Biochemist: The target is the acyl carrier protein of Saccharopolyspora erythraea: MDRKEIFERIEQVLAEQLGIPAEQITEEADLREDLGMDSLDLVELVSALEDEVGMRVEQSQLEGIETVGHVMELTLDLVARLATASAADKPEAAS

The starting binder is a nanobody: QVQLQESGGGLVQPGGSLRLSCAASGTIGRNNDMGWYRQAPGKERELVASIIRGWLKVYAESVEGRFTISRDNVKNTLYLQMNSLKPEDTAMYYCRDDDTGSWGQGTQVTVSS

Predicted starting complex, target first:
């Protein structure tokens, strides 16, 4: 998954599960102040992403997640680690 | 060039605990991105737990709640506390520095009654 695909998935979860209009969603948007999310909403967003990637994030670490961009970087990091594990002896970036 | 040495593996009964250590030396990655991977005989290597960007801890679903990853940045040592061990956890456990791509030689964990 690339950055654009990840943003679209986060936007979809925010709209479908939390009712947040797409026009409010930018990478710079603050989850609490701009999007009106509380701590339960953040857990729900992260849980949906955990189900997508099959990894569990330690909940005490969610306090460092403030913006949509932070959620995007978390997801990028998880996808990269899963790719590394499944391709253990594979050369880095073939092109 | 980073050099990684795992230790702490061994034979343990189901329900037991082990603490793995991975000592890093040499040229160490700047972001402190390190993880534990494991490979059982005849299976592909899988991610067990990782620290992302030096702070974010993630776990495979199969070990969540039982294993705890941690790091001592002063000693440049990565730990894996493994509790409530099951026969399915039997594998060679490898430390990896995800910044440099370097692997340790592994430490064997065997959970057997």
């Amino acid at each position: 998954m690339d950055r654009k695909e990840i943003f679209e998935r986060i936007e979809q979860v925010l709209a479908e599960q939390l009712g947040i209009p797409a026009e409010q969603i930018t990478e710079e948007a603050d989850l609490r102040e701009d999007l009106g999310m509380d701590s339960l909403d953040l857990v729900e967003l992260v849980s949906a992403l955990e189900d997508e990637v099959g990894m569990r994030v330690e909940q005490s670490q969610l306090e460092g997640i403030e913006t949509v961009g932070h959620v995007m970087e978390l997801t990028l990091d998880l996808v990269a680690r899963l790719a590394t594990a499944s391709a253990a002896d594979k050369p880095e970036a073939a092109s | 060039q980073v050099q990684l040495q795992e230790s702490g593996g061994g034979l343990v009964q189901p329900g037991g605990s082990l603490r793995l250590s991975c000592a890093a030396s040499g040229t160490i990655g700047r972001n402190n991105d390190m993880g534990w991977y494991r490979q059982a005989p005849g299976k592909e290597r899988e991610l067990v737990a990782s620290i992302i960007r030096g702070w974010l801890k993630v776990y495979a679903e199969s070990v969540e709640g039982r294993f705890t990853i941690s790091r001592d940045n002063v000693k440049n040592t990565l730990y894996l506390q493994m509790n409530s061990l099951k026969p399915e956890d039997t594998a060679m456990y490898y430390c990896r520095d995800d910044d440099t791509g370097s692997w340790g030689q592994g430490t064997q964990v065997t959970v057997s009654s």

Where is the site?

Structural biologist: It spans the target's mostly loop stretch from G54 to I65 and the helical residues from E73 to A85, with D89 and A94 beyond. Nanobody numbering here is sequential, not an antibody scheme. Every structure and outcome we discuss is a model's prediction, not a measurement. Each design modifies the best so far, the incumbent. The starting nanobody cannot be placed reliably on the target, so its contacts are unknown.

Biochemist: What happens to affinity with I to Y at position 52 and R to K at position 53, in the binder's CDR2?

Structural biologist: Predicted affinity falls. The pair adds an aromatic ring and keeps the positive charge, but no dependable pose emerges to explain the loss.

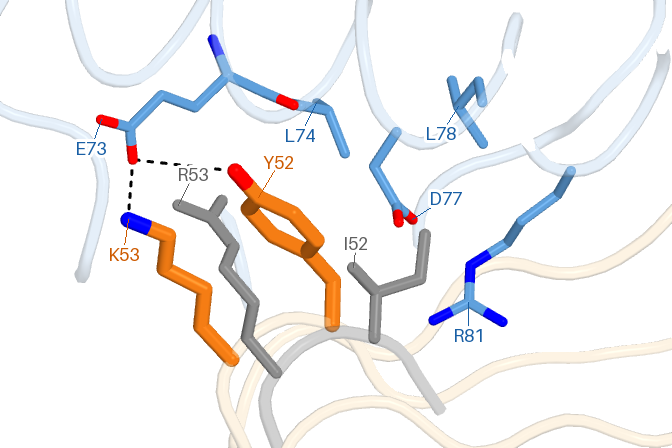
I to Y at position 52 and R to K at position 53, with old side chains gray, new ones orange, and target E73, L74, D77, L78 and R81 blue. Only one of the repeated predictions is pictured each time, with dashes for its possible hydrogen bonds; the description keeps to bonds found in a majority of the models.

Biochemist: What do I to N at position 52 and, in CDR3, D to S at position 98 do to the strength of the complex?

Structural biologist: They weaken it in the model. One site turns polar and the other loses its charge, while the placement stays uncertain.

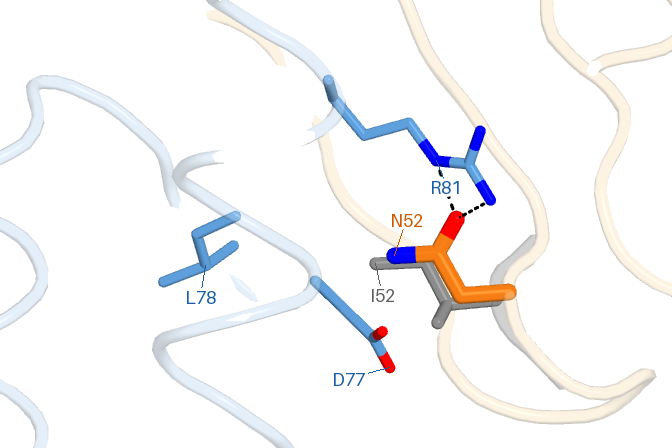
I to N at position 52, with target D77, L78 and R81.

Biochemist: With D to Y at position 33, in CDR1, and I to Q at position 52, is the complex more or less stable?

Structural biologist: Less stable, by prediction, and still without trustworthy contacts. Every design so far removes the binder's I52, which suggests that it matters, though each carries another substitution too.

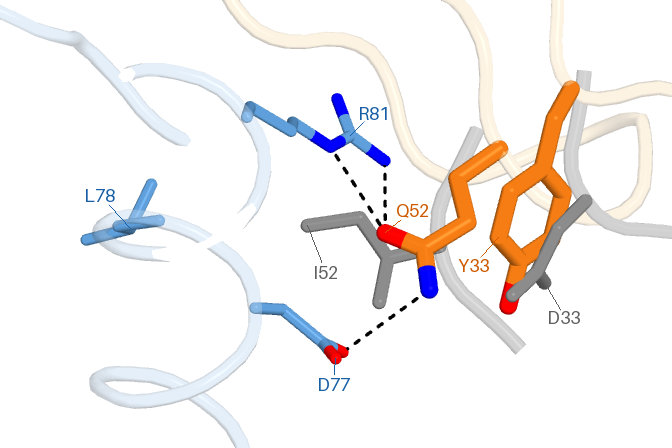
D to Y at position 33 and I to Q at position 52, with target D77, L78 and R81.

Biochemist: Is binding impaired by I to M at position 51 and Y to D at position 59, both in CDR2?

Structural biologist: Yes, modelled binding is impaired. A branched side chain becomes flexible and an aromatic one becomes a small acid, but I cannot tell which is responsible.

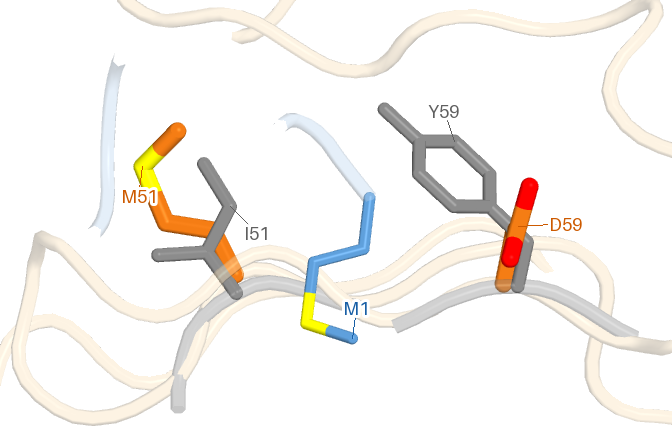
I to M at position 51 and Y to D at position 59, with target M1 and the old binder laid onto the new pose.

Biochemist: Briefly, what is the expected effect of D to T at position 33 alone?

Structural biologist: Essentially none is expected. Removing this CDR1 charge leaves the pose unresolved, and the starting design remains the incumbent.

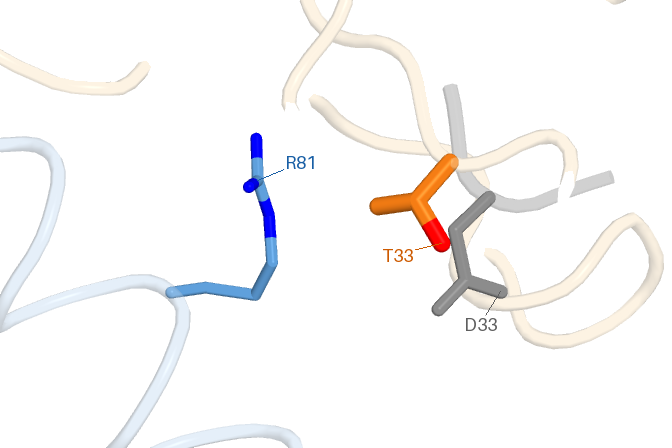
D to T at position 33, with target R81.

Biochemist: What happens to affinity with S to E at position 50 and W to L at position 55, in CDR2?

Structural biologist: Computed affinity falls. Adding an acid or losing the broad indole ring could be the cost, but there is no reliable geometry to decide.

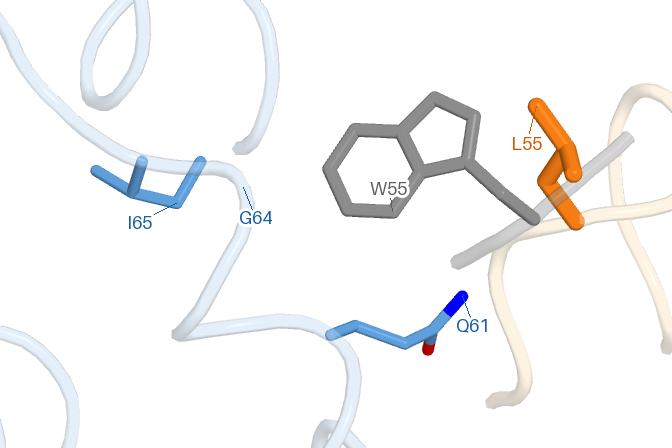
W to L at position 55, with target Q61, G64 and I65.

Biochemist: What do W to Y at position 55 and L to G at position 56 do to the complex?

Structural biologist: They are predicted to weaken it. Both reduce the nonpolar surface of CDR2, a plausible cause, although the docking remains doubtful.

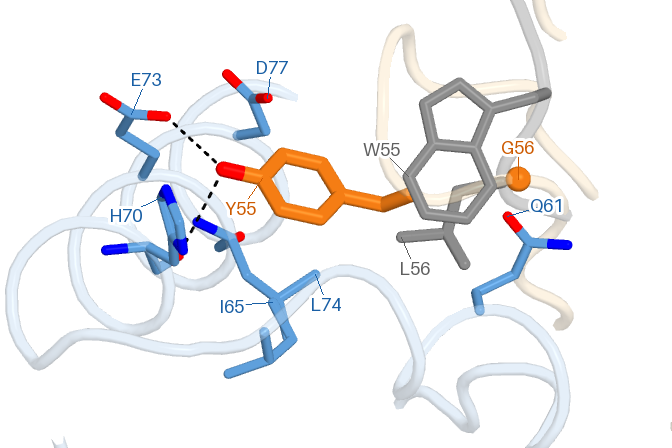
W to Y at position 55 and L to G at position 56, with target Q61, I65, L74 and D77 and the old binder laid onto the new pose.

Biochemist: Would S to R at position 50 with L to D at position 56 make the complex more or less stable?

Structural biologist: Less stable, the model says, again with no settled pose. New charges are costly to bury without partners, which may be the trouble here.

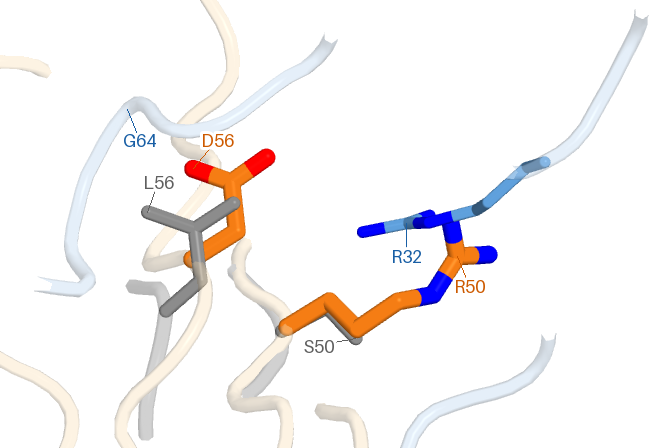
S to R at position 50 and L to D at position 56, with target R32 and G64 and the old binder overlaid on the new pose.

Biochemist: Do S to K at position 50 and D to G at position 98 impair binding?

Structural biologist: Yes, in the prediction, and no firm contacts say why. Charges of either sign at binder position 50 have now fared poorly, though never in isolation.

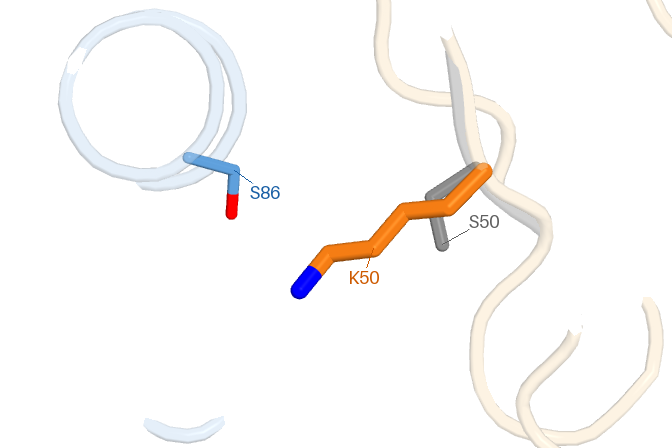
S to K at position 50, with target S86 and the old binder laid onto the new pose.

Biochemist: What should I expect from K to L at position 57, in CDR2, and D to W at position 98?

Structural biologist: Expect diminished binding. Exchanging these charges for hydrophobic side chains yields no convincing placement, so extra nonpolar surface alone seems insufficient.

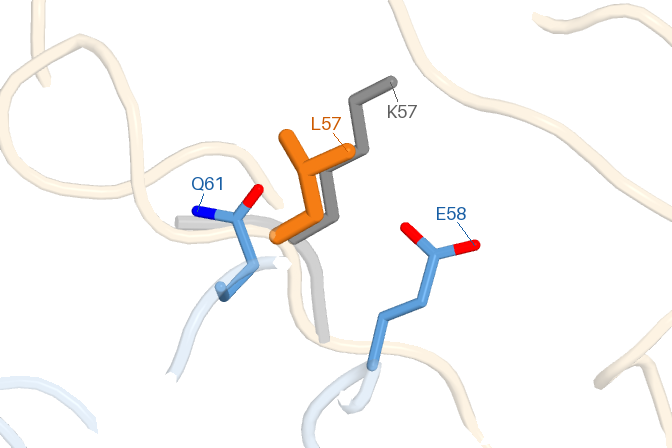
K to L at position 57, with target E58 and Q61.

Biochemist: What happens to affinity when K to L at position 57 comes with S to E at position 50?

Structural biologist: Predicted affinity falls. CDR2 becomes more negative, which might suit an acidic target poorly, but without a credible pose that is conjecture.

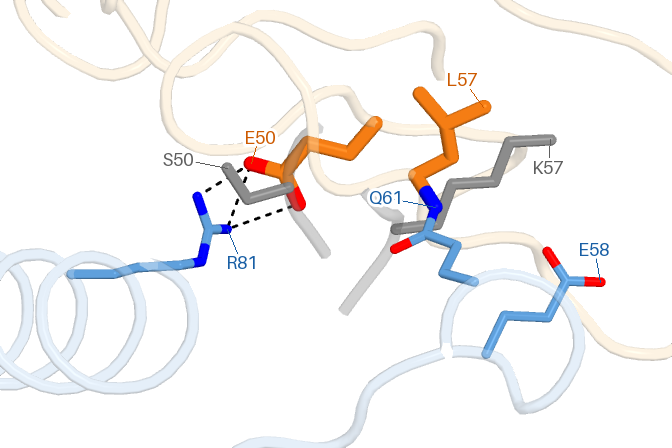
K to L at position 57 and S to E at position 50, with target E58, Q61 and R81.

Biochemist: What do I to E at position 52 and Y to G at position 59 do to the strength of the complex?

Structural biologist: They weaken the modelled complex. Both remove side chains suited to packing, although the contacts are again undetermined.

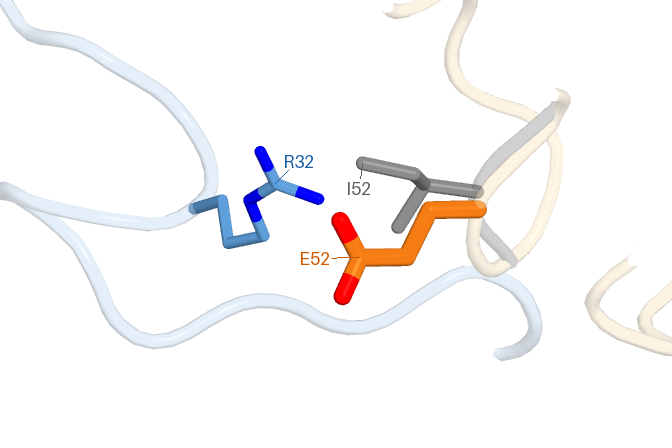
I to E at position 52, with target R32 and the old binder overlaid on the new pose.

Biochemist: If D to E at position 98 goes in alone, is the complex more or less stable?

Structural biologist: More stable, by prediction, and this design becomes the incumbent. The nanobody now has a defined pose, with its E98 lying against target R81. Glutamate keeps the negative charge and adds a methylene, so its longer reach may help CDR3 settle against the helix. The earlier serine, glycine and tryptophan all discard that charge, though each comes with another substitution.

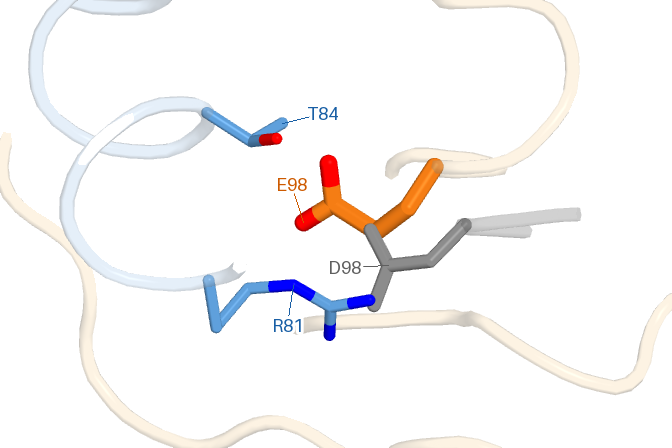
D to E at position 98, with target R81 and T84.

Biochemist: Is binding impaired by I to K at position 52 with R to K at position 53?

Structural biologist: In the incumbent, I52 rests against target D77 and R81, and R53 forms a salt bridge with target D77. Predicted binding is severely impaired, and the pose becomes unreliable. Lysine at 52 would bring positive charge near target R81, while lysine at 53 lacks arginine's forked hydrogen-bonding group. Either could contribute.

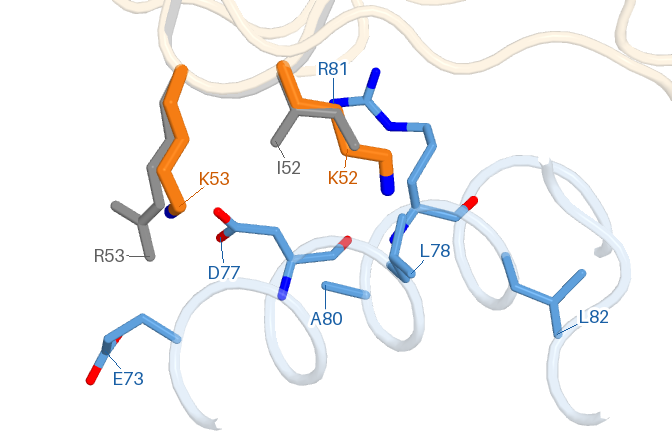
I to K at position 52 and R to K at position 53, with target E73, D77, L78 and R81 and the variant laid onto the earlier design's pose.

Biochemist: What is the expected effect of I to L at position 52 alone, given isoleucine's contacts with target D77 and R81?

Structural biologist: Binding is expected to diminish greatly, and the defined pose is lost. Leucine has the same size and similar hydrophobicity, so shape is the likely issue. Isoleucine branches closer to the backbone, which may fit the helix surface or brace CDR2. That is consistent with tyrosine, asparagine, glutamine, glutamate and lysine all appearing in poorer designs.

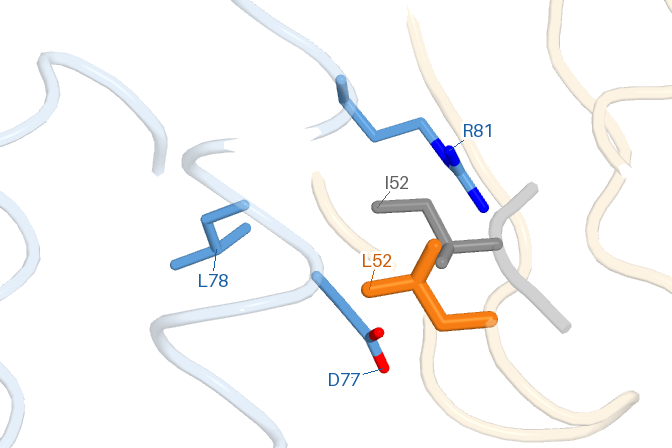
I to L at position 52, with target D77, L78 and R81.

Biochemist: What happens to affinity with T to S at position 100 and G to E at position 101, in CDR3?

Structural biologist: Neither old residue touches the target consistently. Predicted affinity rises, and both substitutions join E98 in the new incumbent. The new residues make no lasting contact either, but the pose shifts. Binder R53 gains a salt bridge to target E73, binder I52 reaches target L78, and framework L47 trades target A85 for L82. Binder S50 stops packing against target R81, and binder L56 leaves target D77.

The effect seems indirect, perhaps through the conformation of CDR3, since replacing glycine restricts the backbone. Neither substitution can take the credit alone.

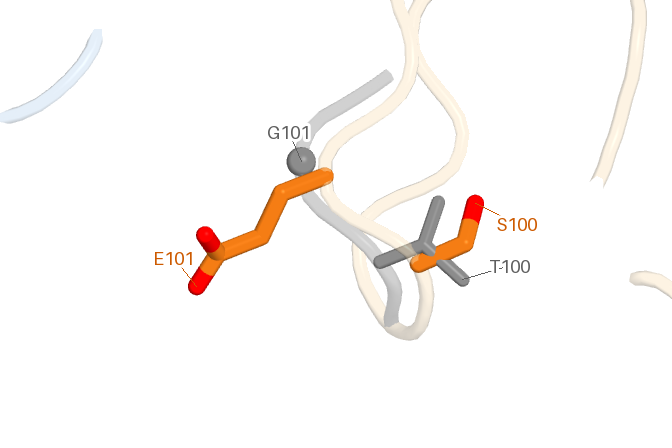
T to S at position 100 and G to E at position 101, with the old binder laid onto the new pose and no target residue close enough to draw.

Biochemist: What does R to N at position 96, also in CDR3, do to the strength of the complex?

Structural biologist: The arginine leans on target T84. Replacing it weakens the computed complex, so the incumbent stays. The shorter asparagine only grazes T84. Binder Y37 and S50 gain packing on target T84 and R81, respectively, and binder R45 forms a salt bridge with target D89. However, binder R53 and W55 both lose target L74, and W55 also loses target G64. The gains apparently fail to repay that looser CDR2 grip.

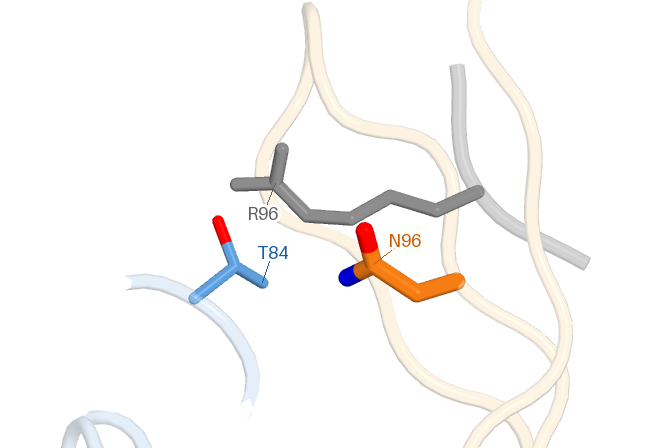
R to N at position 96, with target T84.

Biochemist: With K to G at position 57 and E to D at position 98, is the complex more or less stable?

Structural biologist: Binder K57 lies against target E58 and shares a backbone-to-backbone hydrogen bond with it. Binder E98 both packs against target R81 and forms a salt bridge with it. After the substitutions, the complex is predicted to be far more stable, and this design becomes the incumbent.

G57 keeps the backbone bond to target E58 and adds one from its backbone to target Q61, while D98 keeps both interactions with target R81. Binder D33 and R53 gain packing on target D77, and binder Y37 on target T84. In exchange, binder S50 loses its hydrogen bond to target R81, and binder I52 loses target L78 and R81.

Glycine may let the CDR2 backbone fit more closely against the target, which leucine would not offer. Still, the substitutions arrive together, so the credit is unassigned. The earlier advantage of glutamate at 98 may depend on its surroundings.

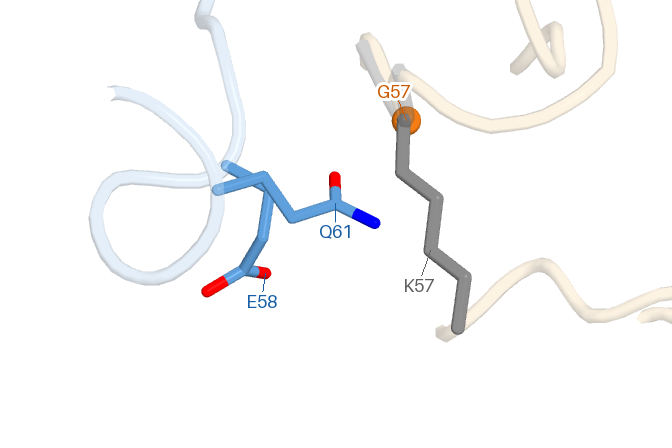
K to G at position 57, with target E58 and Q61.

Biochemist: Which design is best overall?

Structural biologist: This incumbent: QVQLQESGGGLVQPGGSLRLSCAASGTIGRNNDMGWYRQAPGKERELVASIIRGWLGVYAESVEGRFTISRDNVKNTLYLQMNSLKPEDTAMYYCRDDDSESWGQGTQVTVSS

It carries K to G at position 57, T to S at position 100 and G to E at position 101, with position 98 back to its original aspartate. It is predicted to bind far better than the start, and its interface is modelled with confidence.

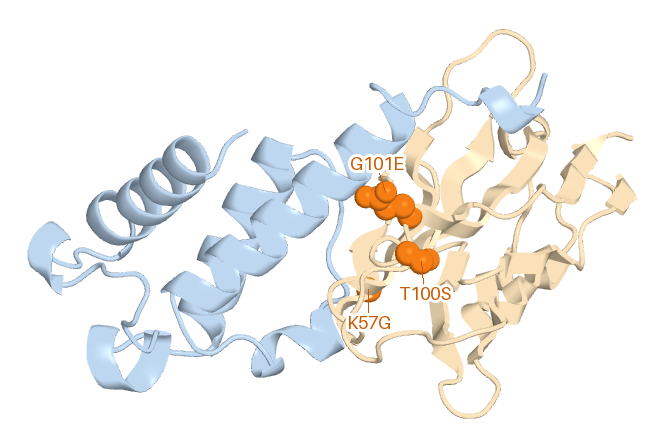
The whole final complex, with the target pale blue, the binder pale orange and side chains that differ from the start as orange spheres.

Biochemist: So what does this target want from a binder?

Structural biologist: The predictions favor a CDR2 that combines backbone pairing with nonpolar packing. Binder G57 and Y59 pair with the backbone of target E58 and R56, and the backbones of binder W55 and G57 bond to target Q61. Binder I52, W55 and L56 gather around target L74, while binder V58 covers target V57 and L78.

Around that patch, they favor complementary charges: arginine at binder position 53 for target E73 and D77, an acid at 98 for target R81, and framework E61 for target R56. Binder D33 also pairs with target R81 but sits near the like-charged D77, so its value is less clear. Further packing comes from binder L47 on target M55, R81 and L82, and from the large binder side chains Y37, R96 and W103 on target T84. Binder S100 and E101 are favored as a pair, despite making no steady contact.

The clearest things to avoid are replacing binder I52, even with leucine, and shortening R96 to asparagine. More tentatively, because the evidence comes from paired substitutions without reliable poses, the predictions disfavor charge at binder position 50 and the loss of bulky side chains at 55, 56 and 59.